# Design review: a minibinder against a serine/threonine protein kinase

The starting design was a 78-residue minibinder that laid its first strand alongside a strand of its target, a non-specific serine/threonine protein kinase from Eumetazoa, possibly represented by a single domain.

Target sequence: MNDTSMGEKPRSLRFTWSMKTTSSMDPPEMMDEIKKVLDLNSCDYEQRENFLLFCCHGNPADANHVQWEMEVCKLPRLSLNGVRFKRIAGTSINFKNIASKVANELKL

Starting design: NKKKIFEKFLEKFEEALEEILRRLLRRLKKKKKKKKFIFIFFILFEDPEELEAWAIIRVKGDGGGGIDIIIVKLNQQQ

In silico complex, binder last:
Amino acid sequence: MNDTSMGEKPRSLRFTWSMKTTSSMDPPEMMDEIKKVLDLNSCDYEQRENFLLFCCHGNPADANHVQWEMEVCKLPRLSLNGVRFKRIAGTSINFKNIASKVANELKL
Amino acid sequence: NKKKIFEKFLEKFEEALEEILRRLLRRLKKKKKKKKFIFIFFILFEDPEELEAWAIIRVKGDGGGGIDIIIVKLNQQQ
Repeated sequence: MNDTSMGEKPRSLRFTWSMKTTSSMDPPEMMDEIKKVLDLNSCDYEQRENFLLFCCHGNPADANHVQWEMEVCKLPRLSLNGVRFKRIAGTSINFKNIASKVANELKL
Repeated sequence: NKKKIFEKFLEKFEEALEEILRRLLRRLKKKKKKKKFIFIFFILFEDPEELEAWAIIRVKGDGGGGIDIIIVKLNQQQ
């Protein structure tokens, strides 16, 4: 039996101040923001898990091609969310260049 | 193999990152700024081939925009 809750939700007065020291977005919102920034930087990606993307940048035939993973993860003891970049292919320098550009543009 | 070595390196790196974040959170709470809304976010970079990992910690206050960056690096060579 599926019932949807009906009725007015309470107003949130001043609830958002100082009570939280966690990330501003939940993991699904973080995934959406990641995809936005990847699109802006002409990066291709394939979602392999709910919170894991396989990413690439550059022409596959070129030496500048870079592949990496992006994963939304958390430090459970601190209840903090974050994003993990993991180099899969390409040079360390090329990885650092694209990963730092994407990381700097994330509004999380 | 190299995968197992990197996994053990990451465990030590994550412990260090958590300790740094724990100390940061303690300091921010001691500042006692009224109506302070603080968002903390970390970015972790892993390079298994180089046995390297590093992180950036961003702290955003009420004024928006990420401002403070703390870089944590650990390198392990065998």

All structures and binding effects here were computed rather than measured, and may be mistaken.

Binder residues F42, L44 and E46 made backbone hydrogen bonds with target V83, F85 and R87. On one face of this strand, binder I43 and F45 rested against target F85 and the helix carrying target A103. On the other, binder F42 lay among target C73, K74, L75, L80, N81 and G82. The binder's first helix covered the target loop from L75 to L80, and its second strand reached target K96. Below, residues belong to the binder unless marked as the target's.

## 1. F39->L + F42->R

This mutant was predicted to bind far more weakly than the starting design, which remained the current lead. L39 traded contact with target S23 and S24 for target L80. R42 kept the backbone bond to target V83, but of the phenylalanine's packing partners it retained only target L75. The pose shifted, and L17 and E18 lost their packing against the target loop. A charged side chain plausibly suited the aromatic ring's site poorly, although neither replacement was tested alone.

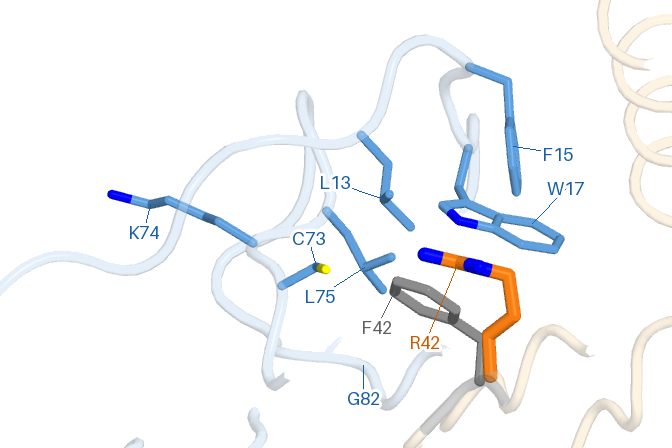
F42->R near target C73, K74, L75 and G82, with the old side chain gray, the new one orange and target residues blue. Each close-up shows one of several predicted models, with close polar atoms joined by dashes; the discussion ignores those that don't recur across predictions.

## 2. L25->Q

The predicted change in binding for L25->Q was negligible. Leucine had only grazed target T21 and L78, and glutamine brushed target L78 and L80 just as lightly. There was apparently little hydrophobic packing to lose, and the replacement was not kept.

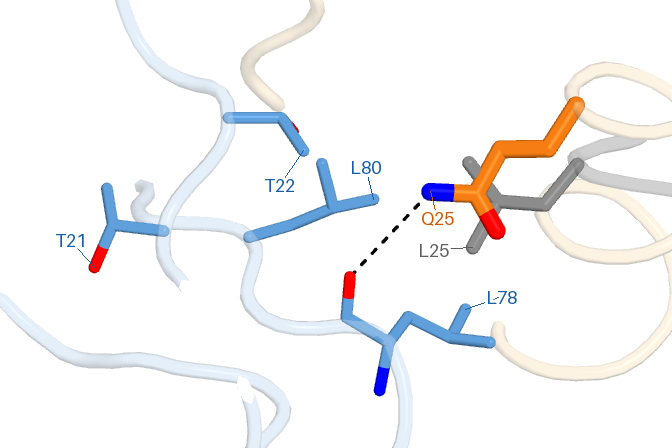
L25->Q with target T21, T22, L78 and L80.

## 3. F45->V

What F45->V did was reduce predicted binding. Phenylalanine had spanned target F85, A99 and A103, whereas valine touched target F85 and F95 and left both alanines. E18 also lost target L75 and W54 lost target K96, although I40 gained target T21. Valine suits a strand but was probably too short to fill the space against the target helix, so F45 stayed.

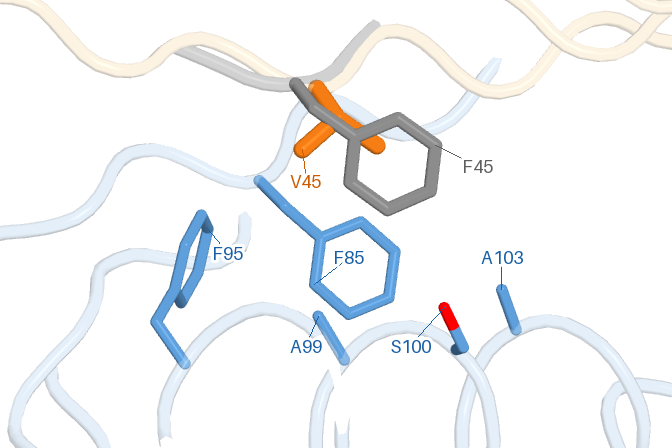
F45->V with target F85, F95, A99, S100 and A103.

## 4. E14->K

The E14->K mutant was expected to be better able to bind the target, and it became the current lead. Neither side chain held a lasting target contact. Elsewhere, E18 gained a hydrogen bond to the backbone of target R77 and I38 met target M19, while I40 lost its backbone bond to target S23. Removing a negative charge may have acted indirectly, but the contacts gave no clear explanation.

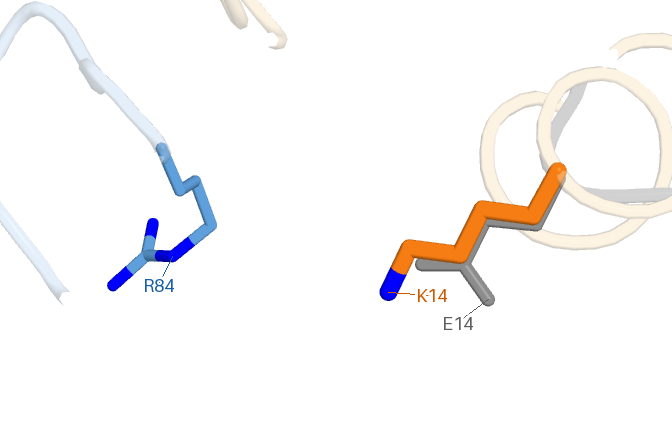
E14->K with target R84.

## 5. K14->I + E15->K

Relative to the current lead, K14->I + E15->K was predicted to bind better, and both replacements were carried forward. Where K14 had made no stable contact, I14 just reached target L75. Position 15 stayed free of the target, while L17 lost target L75 and F42 lost target K74. A hydrophobic residue near a leucine is chemically reasonable, but so light a touch hardly explained the gain, and neither replacement could be credited alone.

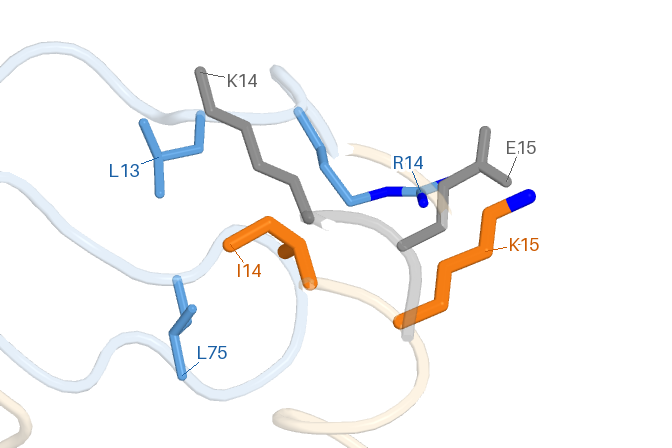
K14->I + E15->K with target L13, R14 and L75.

## 6. F42->W

With F42->W, the binder was computed to bind about as strongly as the current lead. Tryptophan preserved the phenylalanine's contacts, reached target K74 and added hydrogen bonds to the backbone of target L80 and N81. The site seemed to have room for a larger aromatic ring without rewarding the extra bonds, and F42 was retained.

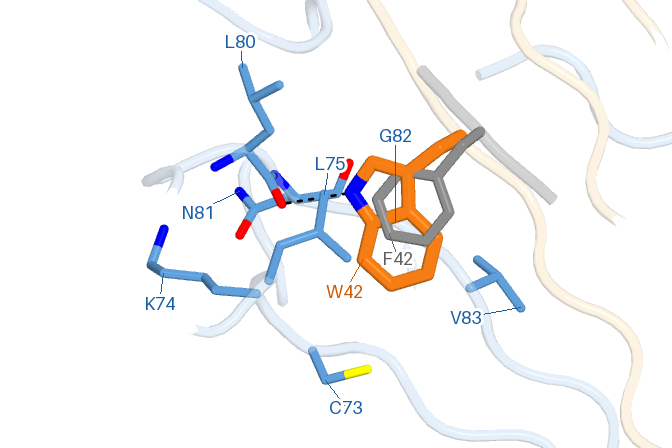
F42->W with target C73 to L75 and L80 to V83.

## 7. L44->W

For L44->W, the prediction was a large decrease in binding, and the mutant was dropped. Leucine had sat in the middle of the paired strand, bonding through its backbone to target V83 and F85 and leaning on target R84. The mutant could not be placed reliably on the target, so its contacts were unknown. The bulky indole may have obstructed the strand pairing.

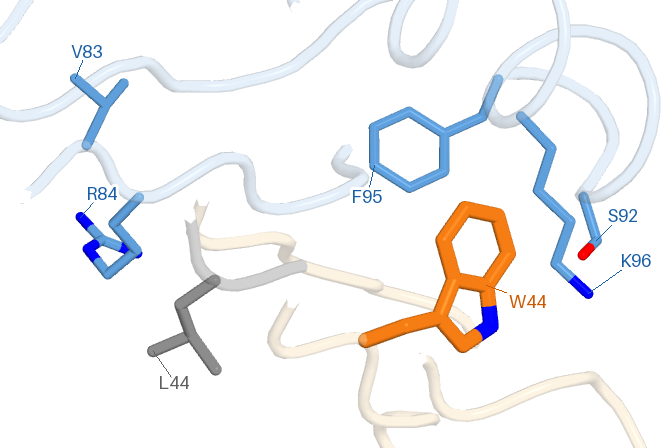
L44->W laid onto the earlier design's pose, with target V83, R84, S92, F95 and K96.

## 8. I38->L

In essence, I38->L left modelled binding as it was. Isoleucine had no persistent contact in the current lead, while leucine settled against target W17 and M19. Target R77 also gained packing from K15 and a salt bridge from E18. These additions brought no evident benefit, and I38 stayed.

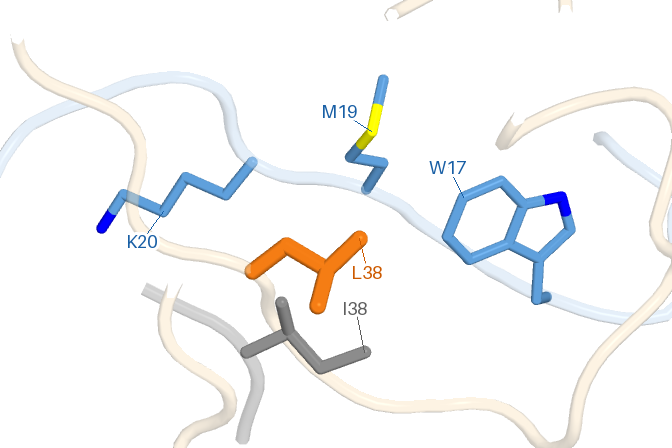
I38->L with target W17, M19 and K20.

## 9. E18->D + F41->Q

The E18->D + F41->Q mutant was predicted to be less able to bind, and was set aside. E18 had lain along target L75, P76 and L78 and bonded to the backbone of target R77. The shorter aspartate engaged only that arginine, through packing and a salt bridge. Q41 kept the phenylalanine's contact with target L108 and added a hydrogen bond to its backbone. Meanwhile, L21 lost target L80 and K73 came near the similarly charged target K96. The new polar bonds may not have repaid the lost packing, but the two replacements could not be separated.

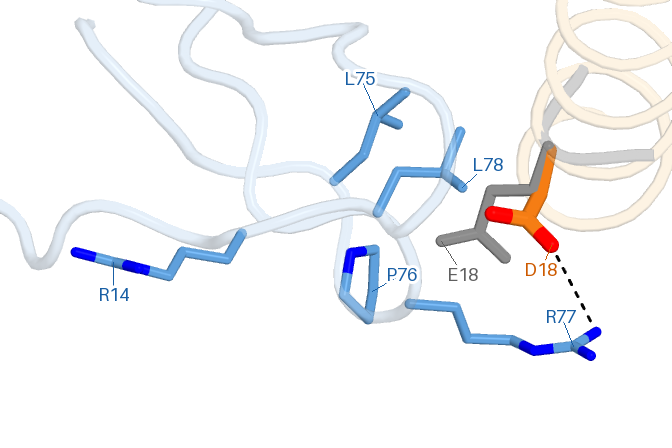
E18->D with target R14 and L75 to L78.

## 10. E52->R

Compared with the current lead, E52->R was expected to bind about the same. The glutamate's salt bridge to target K96 disappeared, and arginine only skimmed target S92. The bridge therefore seemed dispensable, as ion pairs exposed to water often are. The replacement was not adopted.

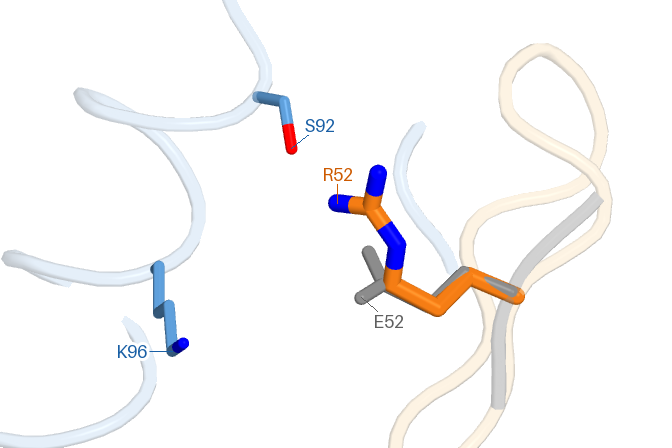
E52->R with target S92 and K96.

## 11. L21->W

With L21->W, the binder was modelled as binding more weakly than the current lead, so leucine stayed. This helix position had contacted target L78 and L80, and tryptophan met target L75 and L78 instead, while F42 regained target K74. The larger ring perhaps fitted less well between the binder helix and the target loop.

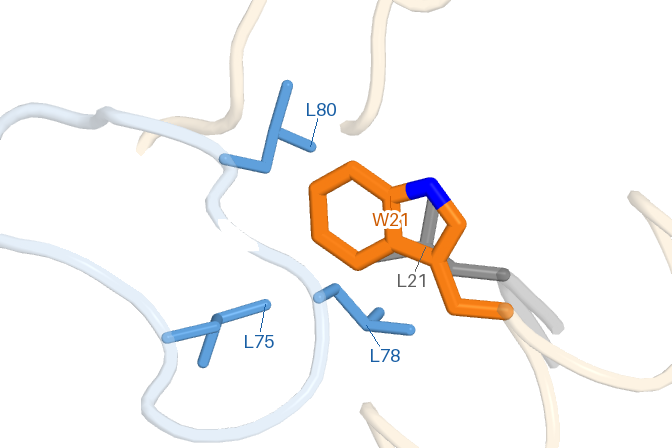
L21->W with target L75, L78 and L80.

## 12. F42->Y

The computed effect of F42->Y on binding was essentially nil. Tyrosine kept the backbone bond to target V83 and most of the ring's packing, while the contact with target C73 became a hydrogen bond to its backbone. K15 also reached target R77. As with tryptophan, an aromatic ring appeared sufficient whatever its polar additions, and the current lead stood.

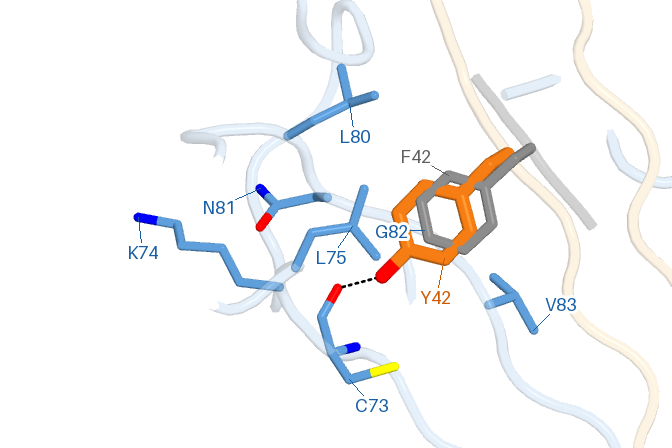
F42->Y with target C73 to L75 and L80 to V83.

## 13. E52->K

E52->K left predicted binding much as it was, and was not kept. It turned the salt bridge with target K96 into a close approach of positive charges, while K15 gained packing and E18 a salt bridge at target R77. Those gains may have offset some repulsion, but together with the arginine mutant this suggested that charge at position 52 mattered little.

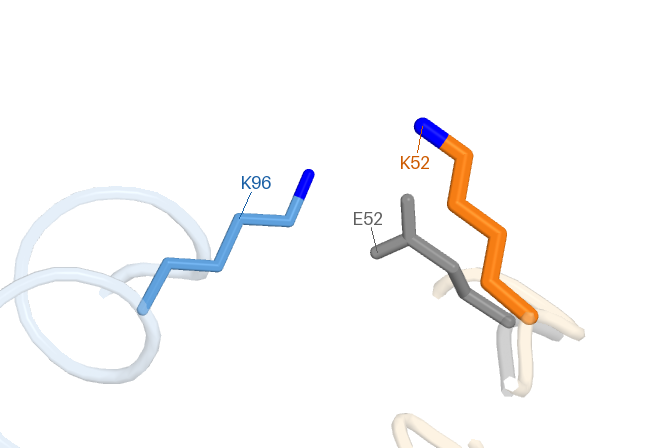
E52->K with target K96, the old binder laid onto the new pose.

## 14. F39->T

The F39->T mutant was expected to be about as able to bind as the current lead, which was unchanged. Threonine held on to target S24 but lost target S23, and K73 approached the positive charge of target K96. A small polar side chain seemed adequate beside these serines. That hinted, without proving it, that F42->R had been the costlier replacement in the first mutant.

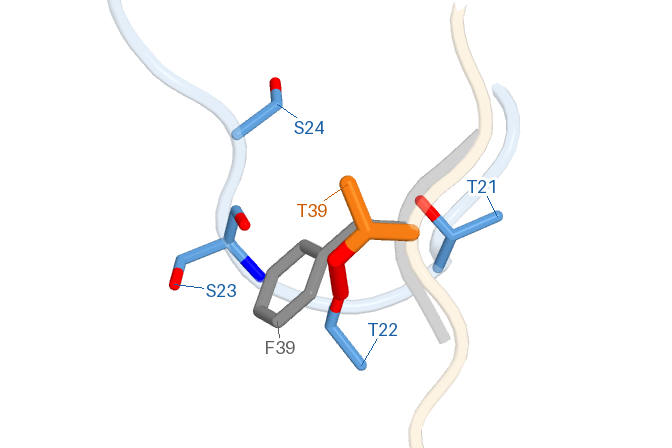
F39->T with target T21 to S24.

## 15. K36->Q

Relative to the current lead, K36->Q was predicted to bind about equally well. Lysine, at the start of the first strand, had no sustained target contact, and glutamine made only glancing contact with target S18. The position looked peripheral, and K36 stayed.

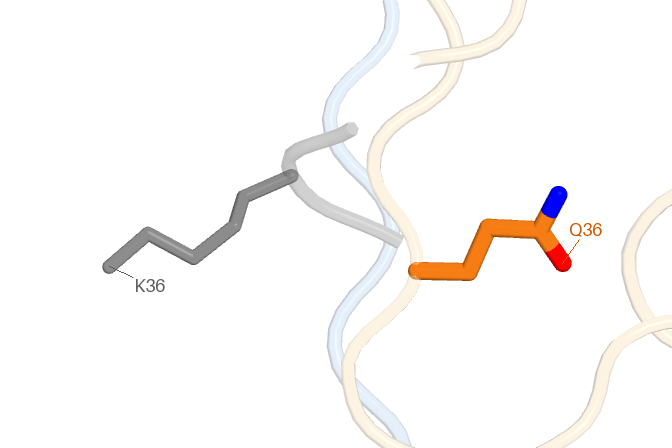
K36->Q, the old binder laid onto the new pose, with no target residue near enough to be drawn.

## 16. I38->L + I43->L

This mutant was computed to bind about as strongly as the current lead. L38 brushed target K20, T21 and T22, where isoleucine had held no regular contact. L43 rested on target V83 in place of target F85 and A103, and I40 gained target T21. Both replacements conserved size and hydrophobicity, which may explain the tolerance. Neither was carried forward.

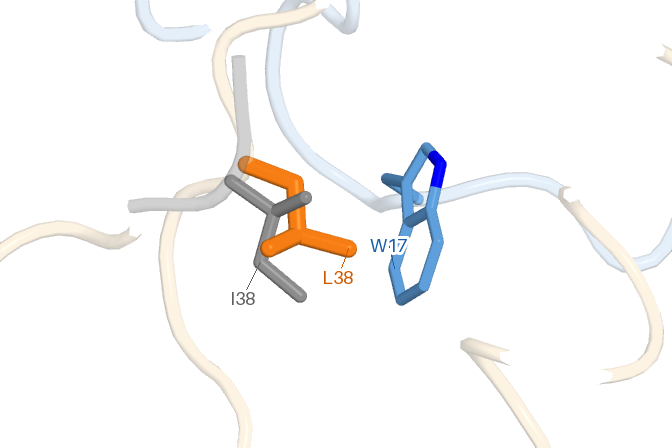
I38->L with target W17, the old binder laid onto the new pose.

## 17. K35->P

For K35->P, the prediction was an increase in binding, and this mutant became the current lead. The lysine, in the loop before the first strand, had by then no stable target contact, whereas proline lay against target M19. The pose shifted, bringing L10 onto target L75 and both E11 and E18 into salt bridges with target R77. E18 gave up target L75 and its bond to the backbone of target R77, and L21 left target L78. Proline restricts backbone motion, so the gain could have come from a stiffer loop, the new hydrophobic contact or the repositioned helix.

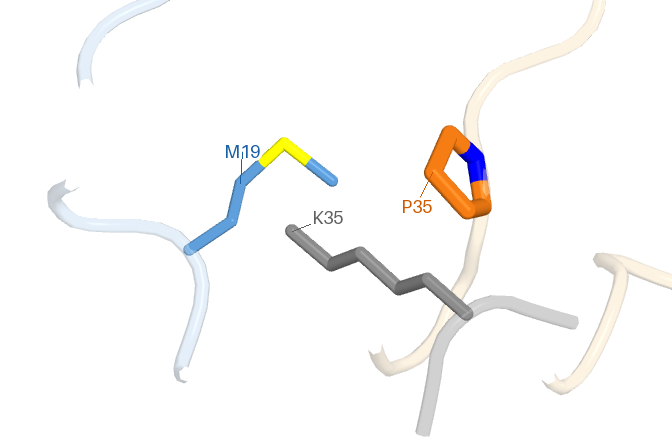
K35->P with target M19.

## 18. I40->T

I40->T sharply reduced predicted binding and was discarded. In the current lead, isoleucine had nestled against target T21 and L80 and made backbone hydrogen bonds with target T22 and S23. Threonine managed only faint contact with target S24, L80 and N81. As the pose moved, L10, E11 and F39 lost target L75, R77 and S24 respectively, while L17 and E18 recovered earlier loop contacts. Both side chains are beta-branched, so it was probably the isoleucine's hydrophobic bulk that had anchored this stretch.

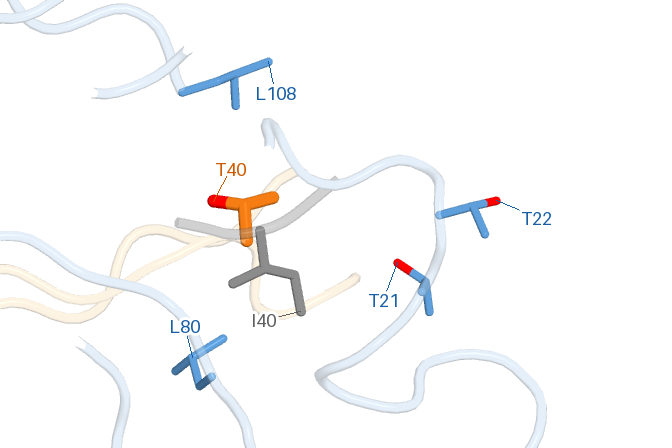
I40->T with target T21, T22, L80 and L108.

## 19. L25->Y

The L25->Y mutant was expected to be just as able to bind as the current lead. Leucine now lay against target W17, and tyrosine moved to target M19. One hydrophobic contact apparently substituted for another, and L25 was retained.

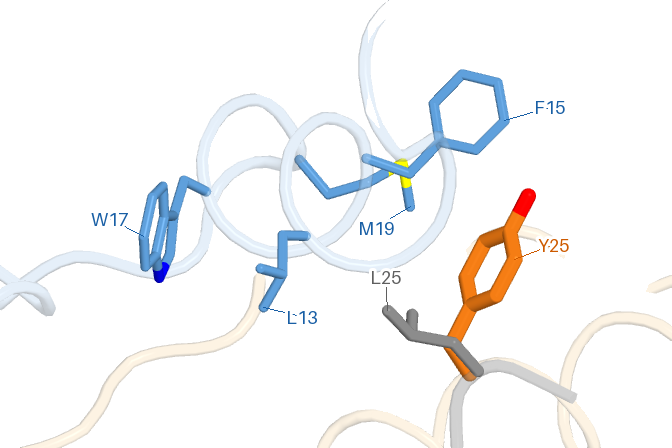
L25->Y with target L13, F15, W17 and M19.

## The resulting design

The best design was mutant 17, which carried E14->I + E15->K + K35->P relative to the start. It was predicted to bind far better than the starting design, and its interface was modelled with confidence.

Final design: NKKKIFEKFLEKFIKALEEILRRLLRRLKKKKKKPKFIFIFFILFEDPEELEAWAIIRVKGDGGGGIDIIIVKLNQQQ

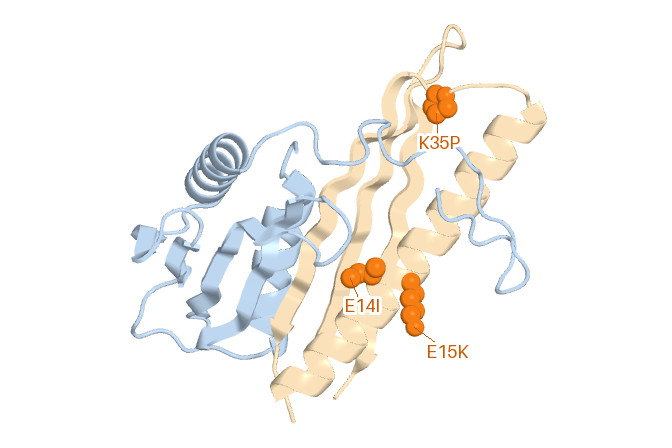
The whole final complex, with the target pale blue, the binder pale orange and side chains that differ from the start as orange spheres.

## What this target wants from a binder

The predictions favored a binder strand that paired through its backbone with target T22 and S23 at position 40, and with target N81, V83, F85 and R87 at positions 42, 44 and 46. Along it, they favored hydrophobic isoleucine at 40, an aromatic ring at 42 (phenylalanine, tyrosine or tryptophan), leucine over tryptophan at 44, and phenylalanine at 45 to reach the target helix. E46 and D47 formed salt bridges with target R84 and R87, but their importance was never tested.

The predicted gains all came from replacements outside that strand: proline at 35 beside target M19, and isoleucine and lysine together in place of the glutamates at 14 and 15. In the final model, the helix offered L10, I14 and L17 to the target loop around L75 and L78, and E11 and E18 to target R77. Positions 25, 36, 38, 43 and 52 tolerated the replacements tried, as 39 did threonine.

The predictions argued against smaller side chains such as threonine at 40 or valine at 45, and against tryptophan at 21 or 44. They also disfavored F39->L + F42->R and E18->D + F41->Q as pairs. Overall, they favored keeping well-fitted hydrophobic packing around the paired strand over adding hydrogen bonds or salt bridges for their own sake.